# Tuning a minibinder against an AbiEii/AbiGii family toxin

A phenylalanine in a loop, just past the end of a helix, is the landmark of this binding site. The site also offers a stretch of hydrophobic side chains, a pair of neighboring arginines and several acidic residues. The target is a bacterial nucleotidyl transferase of the AbiEii/AbiGii toxin family.

Target sequence: MKDFYDLLALSRLFEFDGKLLTQAIRATFERRNTPLPRETPLGLSAAFAEDNEKARQWSAFVGREPLLLRPSNFSAAIIGIAEFVLPPLHACAFDEGFERRWTAGGPWT

Starting binder, 63 residues: MTEEERAEEDRRDREDLRAALSPALPPEALDRYDERWEEERRRSGPPPGLASLPRIVYGPDAQ

All structures and binding outcomes here come from a computer model's assessment of predicted interfaces, and none is measured.

The binder's first helix runs from target R31 and R32 to the loop holding target F14. Its second helix lies against target L10, L13 and F14, and its third meets target D3, L7, I25 and F29. Each trial alters the incumbent, the best design so far, and is compared with it.

## Trial 1

What follows from changing binder R to F at position 43 and S to Y at position 52?

Predicted binding is greatly reduced, and the starting design stays. Binder R43 originally touches target P66, while binder S52 hydrogen-bonds to target D3 and rests against L7. The variant cannot be placed reliably, so its contacts offer no explanation.

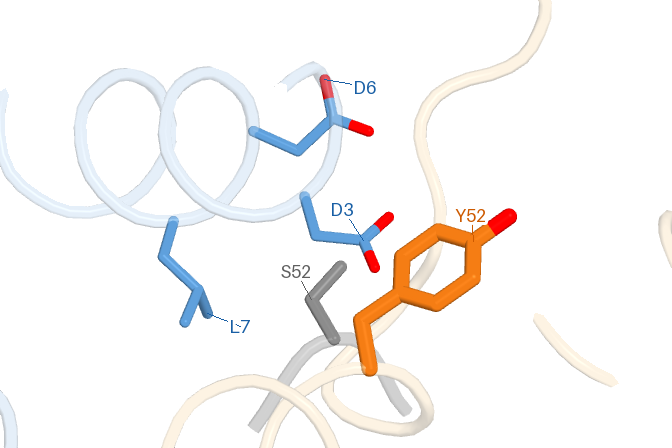
S to Y at position 52, with the old side chain gray, the new one orange, and target D3, D6 and L7 blue. Only one of the repeated predictions is pictured each time, with dashes for its possible hydrogen bonds; the discussion ignores those that don't recur across predictions.

## Trial 2

How does the binder fare with L to M at position 21, P to I at position 48 and P to H at position 54?

Predicted affinity increases, making this the incumbent. Binder M21 keeps the contacts with target F14 and F16, and binder I48 reaches target L10 as well as D6. Binder H54 gives up target T28 but hydrogen-bonds to T34, which proline's side chain cannot do. Salt bridges also rearrange elsewhere, so no single change can take the credit.

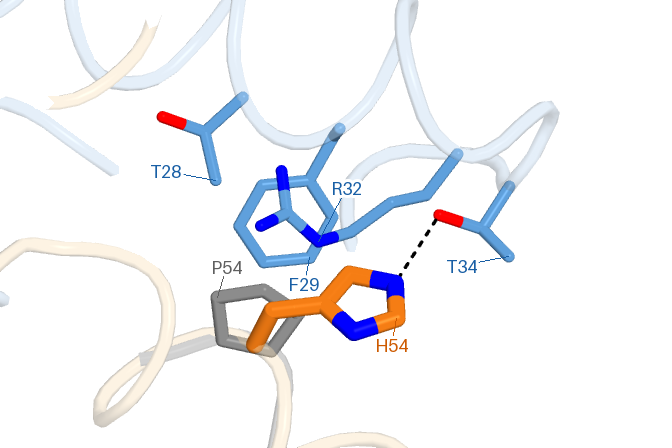
P to H at position 54, with target T28, F29, R32 and T34.

## Trial 3

What comes of Y to F at position 33, A to W at position 51 and R to M at position 55?

The predicted effect is negative, and the changes are dropped. Binder F33 keeps target F14 but loses L10, while binder W51 settles against target R32. Binder M55 still touches target D3 but lacks the charge for arginine's salt bridge, a plausible part of the cost.

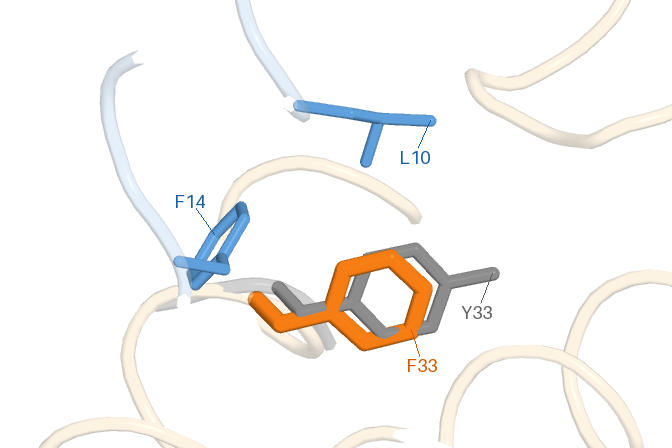
Y to F at position 33, beside target L10 and F14.

## Trial 4

What does G to Y at position 49 do alone?

Predicted affinity decreases sharply, so glycine stays. This binder loop residue only grazes target L7 and L10, and the variant has no dependable pose. The loop may need glycine's small size or backbone freedom.

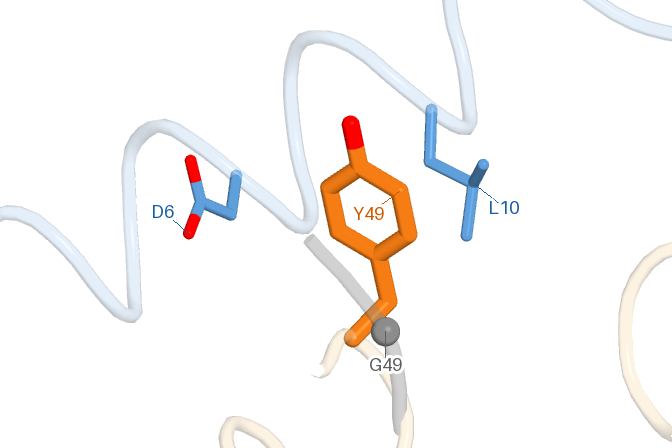
G to Y at position 49, near target D6 and L10.

## Trial 5

How does D to Y at position 16 compare with the incumbent?

Predicted binding is reduced, and aspartate is kept. Binder D16 touches target A24 and forms a salt bridge with target R31. Tyrosine lies against target A24 and A27 but forfeits the bridge, suggesting that charge is worth more here than added surface.

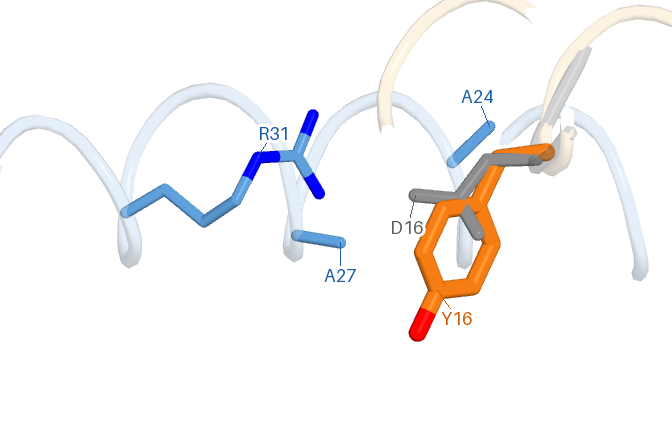
D to Y at position 16, with target A24, A27 and R31.

## Trial 6

What happens with R to K at position 12, A to L at position 24 and L to V at position 25?

Predicted binding is improved, and all three changes carry forward. Binder R12 holds its positive charge close to target R31. Lysine keeps the contact without that close approach, perhaps easing repulsion. Binder position 25 shifts from target E15 to F14, which binder A29 now also touches. Binder L24 makes no consistent contact at this stage.

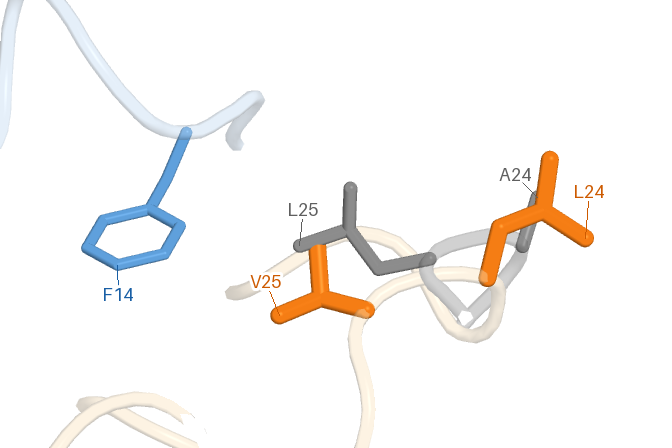
L to V at position 25 and A to L at position 24 near target F14, with the old binder overlaid on the new pose.

## Trial 7

Where do D to E at position 13, D to N at position 16 and I to W at position 56 lead?

The predicted effect is strongly negative, and the incumbent stands. Binder D13 pairs with target R31 and R32, binder D16 pairs with target R31, and binder I56 nestles among target D3, F4, G43 and L44. A longer acid, a lost charge or a bulky ring could each do harm, but no trustworthy pose is available to tell.

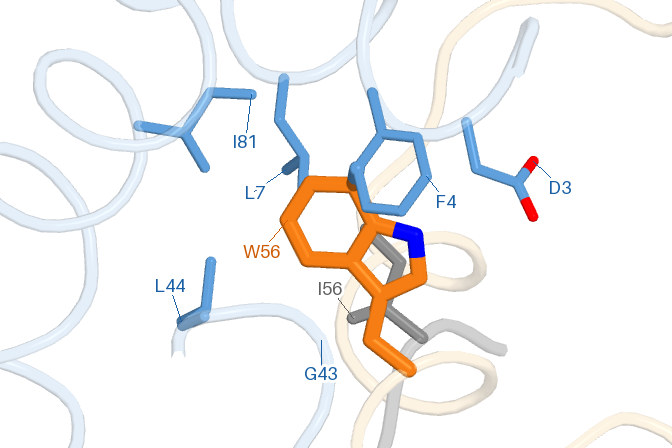
I to W at position 56, among target D3, F4, L7, G43, L44 and I81.

## Trial 8

What results from K to W at position 12, L to I at position 17 and H to Q at position 54?

Predicted affinity decreases, so none is kept. Binder W12 still touches target R31, but binder I17 only brushes target L10 and F16, where leucine sits snugly. Binder Q54 keeps target F29 and R32 while losing the hydrogen bond to T34. Either loss could contribute.

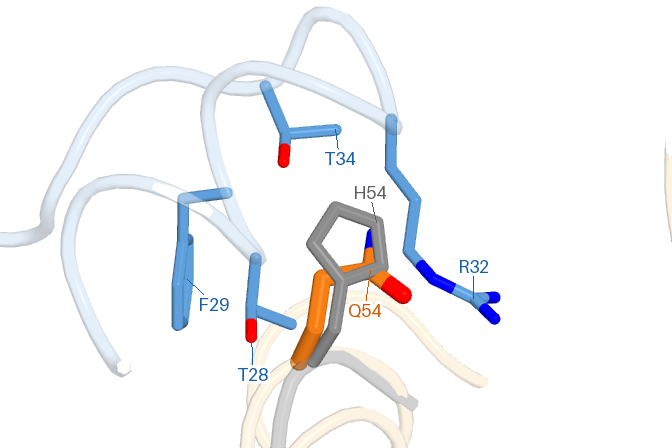
H to Q at position 54, with target T28, F29, R32 and T34.

## Trial 9

How do E to N at position 9 and P to L at position 46 play out?

The predicted effect is positive, giving a new incumbent. Binder N9 touches target R31 as before, and binder L46 preserves the packing and backbone hydrogen bond with target K2. These contacts do not explain the gain. It may be indirect, since binder P23 now meets target L20 and binder S44 meets target K2.

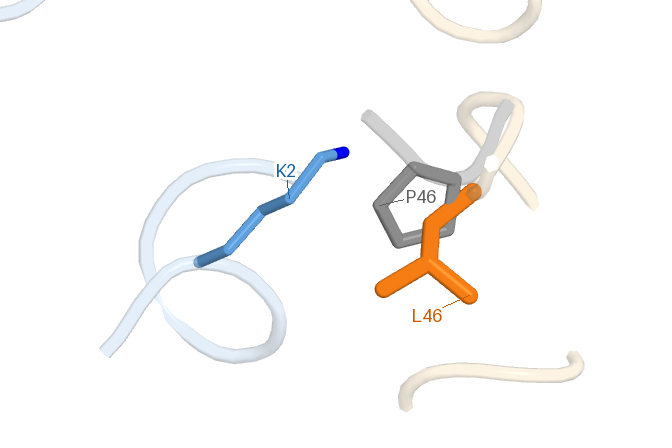
P to L at position 46, beside target K2.

## Trial 10

What is the effect of R to Y at position 32 of the binder?

Predicted binding is improved, and the tyrosine joins the incumbent. The arginine only skims target L13 and F14, whereas tyrosine lies against target F14 and L68. Binder A29 also recovers a contact with target F14 lost in the previous trial. An aromatic ring probably suits this hydrophobic patch better than a charged chain.

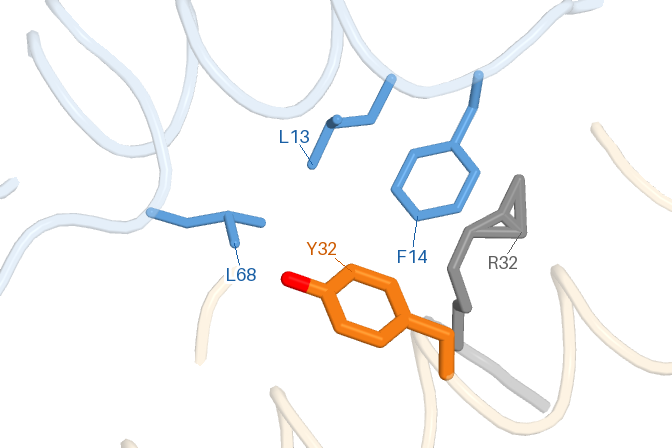
R to Y at position 32, with target L13, F14 and L68.

## Trial 11

What about L to N at position 50, S to Y at position 52 and I to Y at position 56?

Predicted affinity decreases steeply, and the changes are discarded. Binder N50 hydrogen-bonds to the backbone of target A24 but loses target L21. Binder Y52 hydrogen-bonds to target D6 instead of D3, and binder Y56 retains only target F4. The new polar contacts seem unable to repay the lost hydrophobic packing.

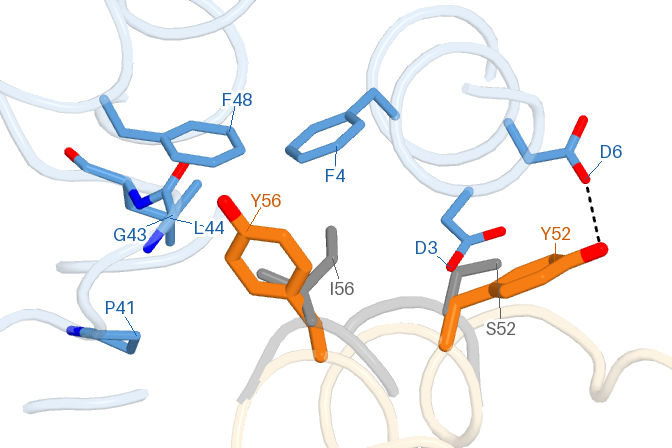
I to Y at position 56 and S to Y at position 52, with target residues including D3, F4, D6 and L44.

## Trial 12

How does the binder respond to E to A at position 15?

Predicted binding is much reduced, so glutamate remains. Neither side chain makes lasting contact with the target. Binder H54 loses its packing against target T34, but the contacts do not account for so large a drop.

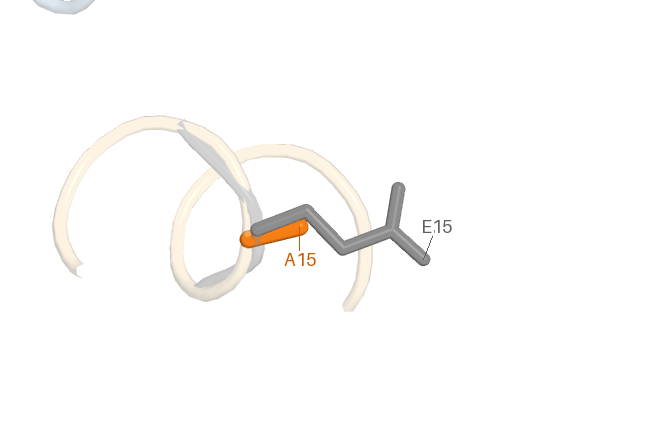
E to A at position 15, with no target residue near enough to draw.

## Trial 13

What do R to Y at position 55 and I to W at position 56 do together?

The predicted effect is large and negative, leaving the incumbent in place. Binder W56 adds contacts with target L7 and I81 and a hydrogen bond to D3. However, binder Y55 leaves the target, losing arginine's salt bridge to D3, and binder L24 and V25 lose target E15. These losses may outweigh the extra packing, or tryptophan may itself fit poorly.

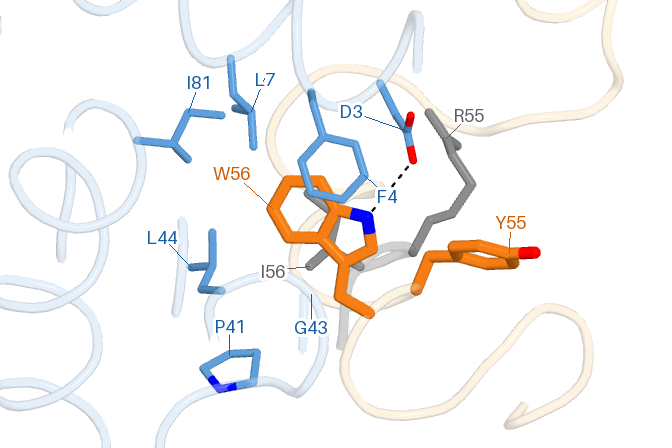
I to W at position 56 and R to Y at position 55, with target residues including D3, F4, L7 and I81.

## Trial 14

What follows from Y to L at position 32, R to E at position 36 and H to Y at position 54?

Predicted affinity decreases greatly, and nothing carries forward. Binder L32 loses target F14 and L68, which binder E36 only grazes. Binder Y54 keeps histidine's neighbors but not its hydrogen bond to target T34. Both losses undo contacts that accompany earlier gains, so both may matter.

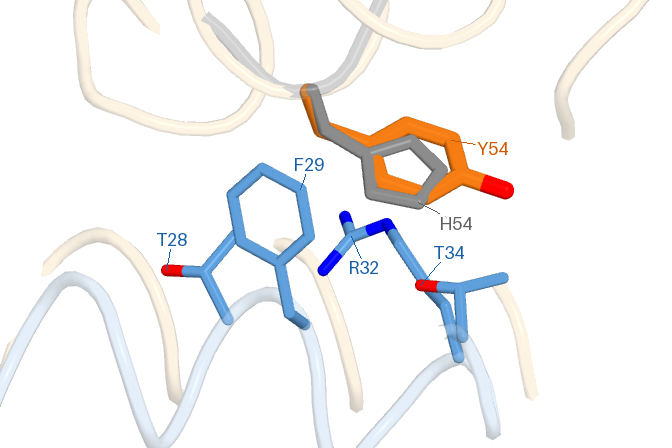
H to Y at position 54, with target T28, F29, R32 and T34.

## Trial 15

How does P to W at position 23 fare?

Predicted binding is severely reduced, and proline stays. Binder P23 rests on target L20, while tryptophan finds no stable partner. Neighboring binder L24 also loses target E15, F16 and D17, suggesting that the rigid proline positions this loop.

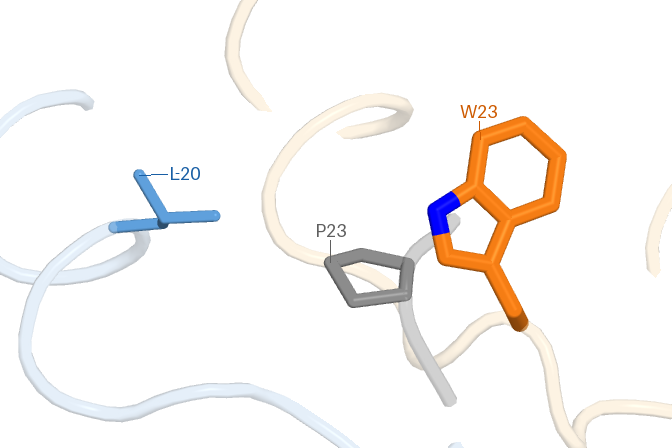
P to W at position 23, near target L20.

## Trial 16

What does Q to N at position 63 bring?

Predicted binding is essentially unchanged, and the incumbent is retained. The binder's terminal glutamine has no consistent partner, and asparagine merely brushes target R32, as might be expected of a peripheral position.

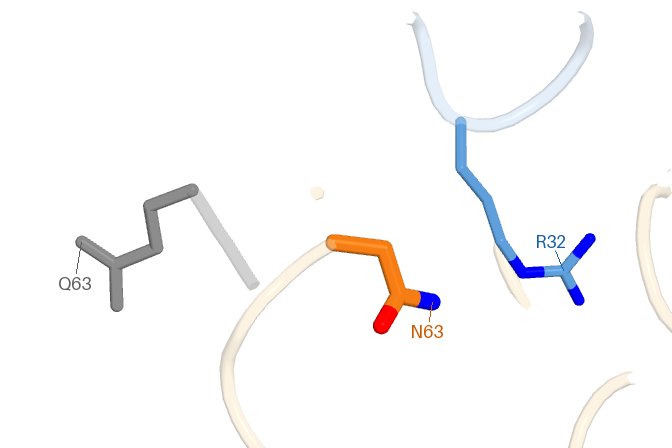
Q to N at position 63 near target R32, with the old binder overlaid on the new pose.

## Trial 17

What happens with M to R at position 1, D to P at position 13 and E to D at position 40?

The predicted effect is strongly negative, so the incumbent holds. Binder M1 hardly meets the target, but binder D13 forms salt bridges with target R31 and R32, as binder E40 does with target K2. The variant has no reliable pose. Proline removes a charge and may disrupt the first helix, though its role is not isolated.

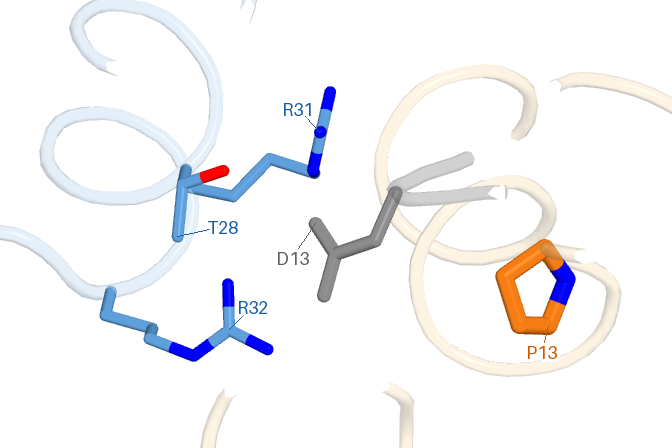
D to P at position 13 with target T28, R31 and R32, the variant overlaid on the earlier design's pose.

## What this target wants

The best design comes from trial 10 and also carries the changes of trials 2, 6 and 9. Its predicted binding is greatly improved over the start, with a confidently modelled interface.

Final sequence: MTEEERAENDRKDREDLRAAMSPLVPPEALDYYDERWEEERRRSGLPIGLASLHRIVYGPDAQ

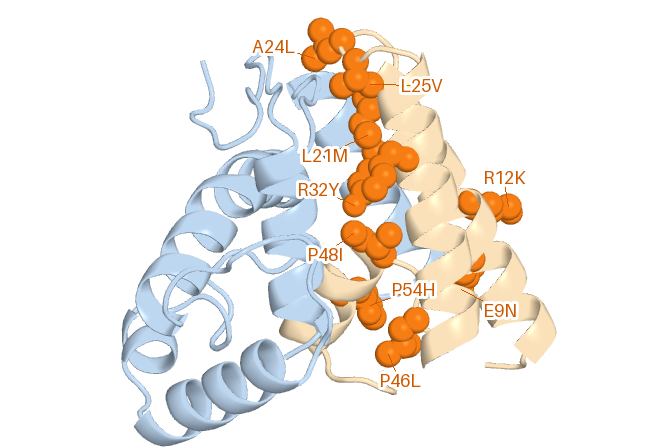
The final complex, with the target pale blue, the binder pale orange and side chains that differ from the start as orange spheres.

The predictions favor complementary charges: aspartates at binder positions 13 and 16 facing the target's R31 and R32 patch, glutamate at 40 facing target K2, and arginine at 55 facing target D3. Around target F14 they favor aromatic and hydrophobic cover from binder M21, Y32 and Y33, with binder L17 alongside. Only the gain from Y32 is shown in isolation.

In the third helix, the favored design places aliphatic binder L50, L53, I56 and V57 on the target's hydrophobic surface. Binder S52, H54 and Y58 add hydrogen bonds to target D3, T34 and the P35 backbone, respectively.

Single changes argue against tyrosine at binder position 16 or 49, tryptophan at 23 and, for unclear reasons, alanine at 15. Large aromatics at binder positions 52 and 56 appear only in combinations, but each such combination greatly reduces predicted binding. The predictions favor matched size and charge over extra bulk.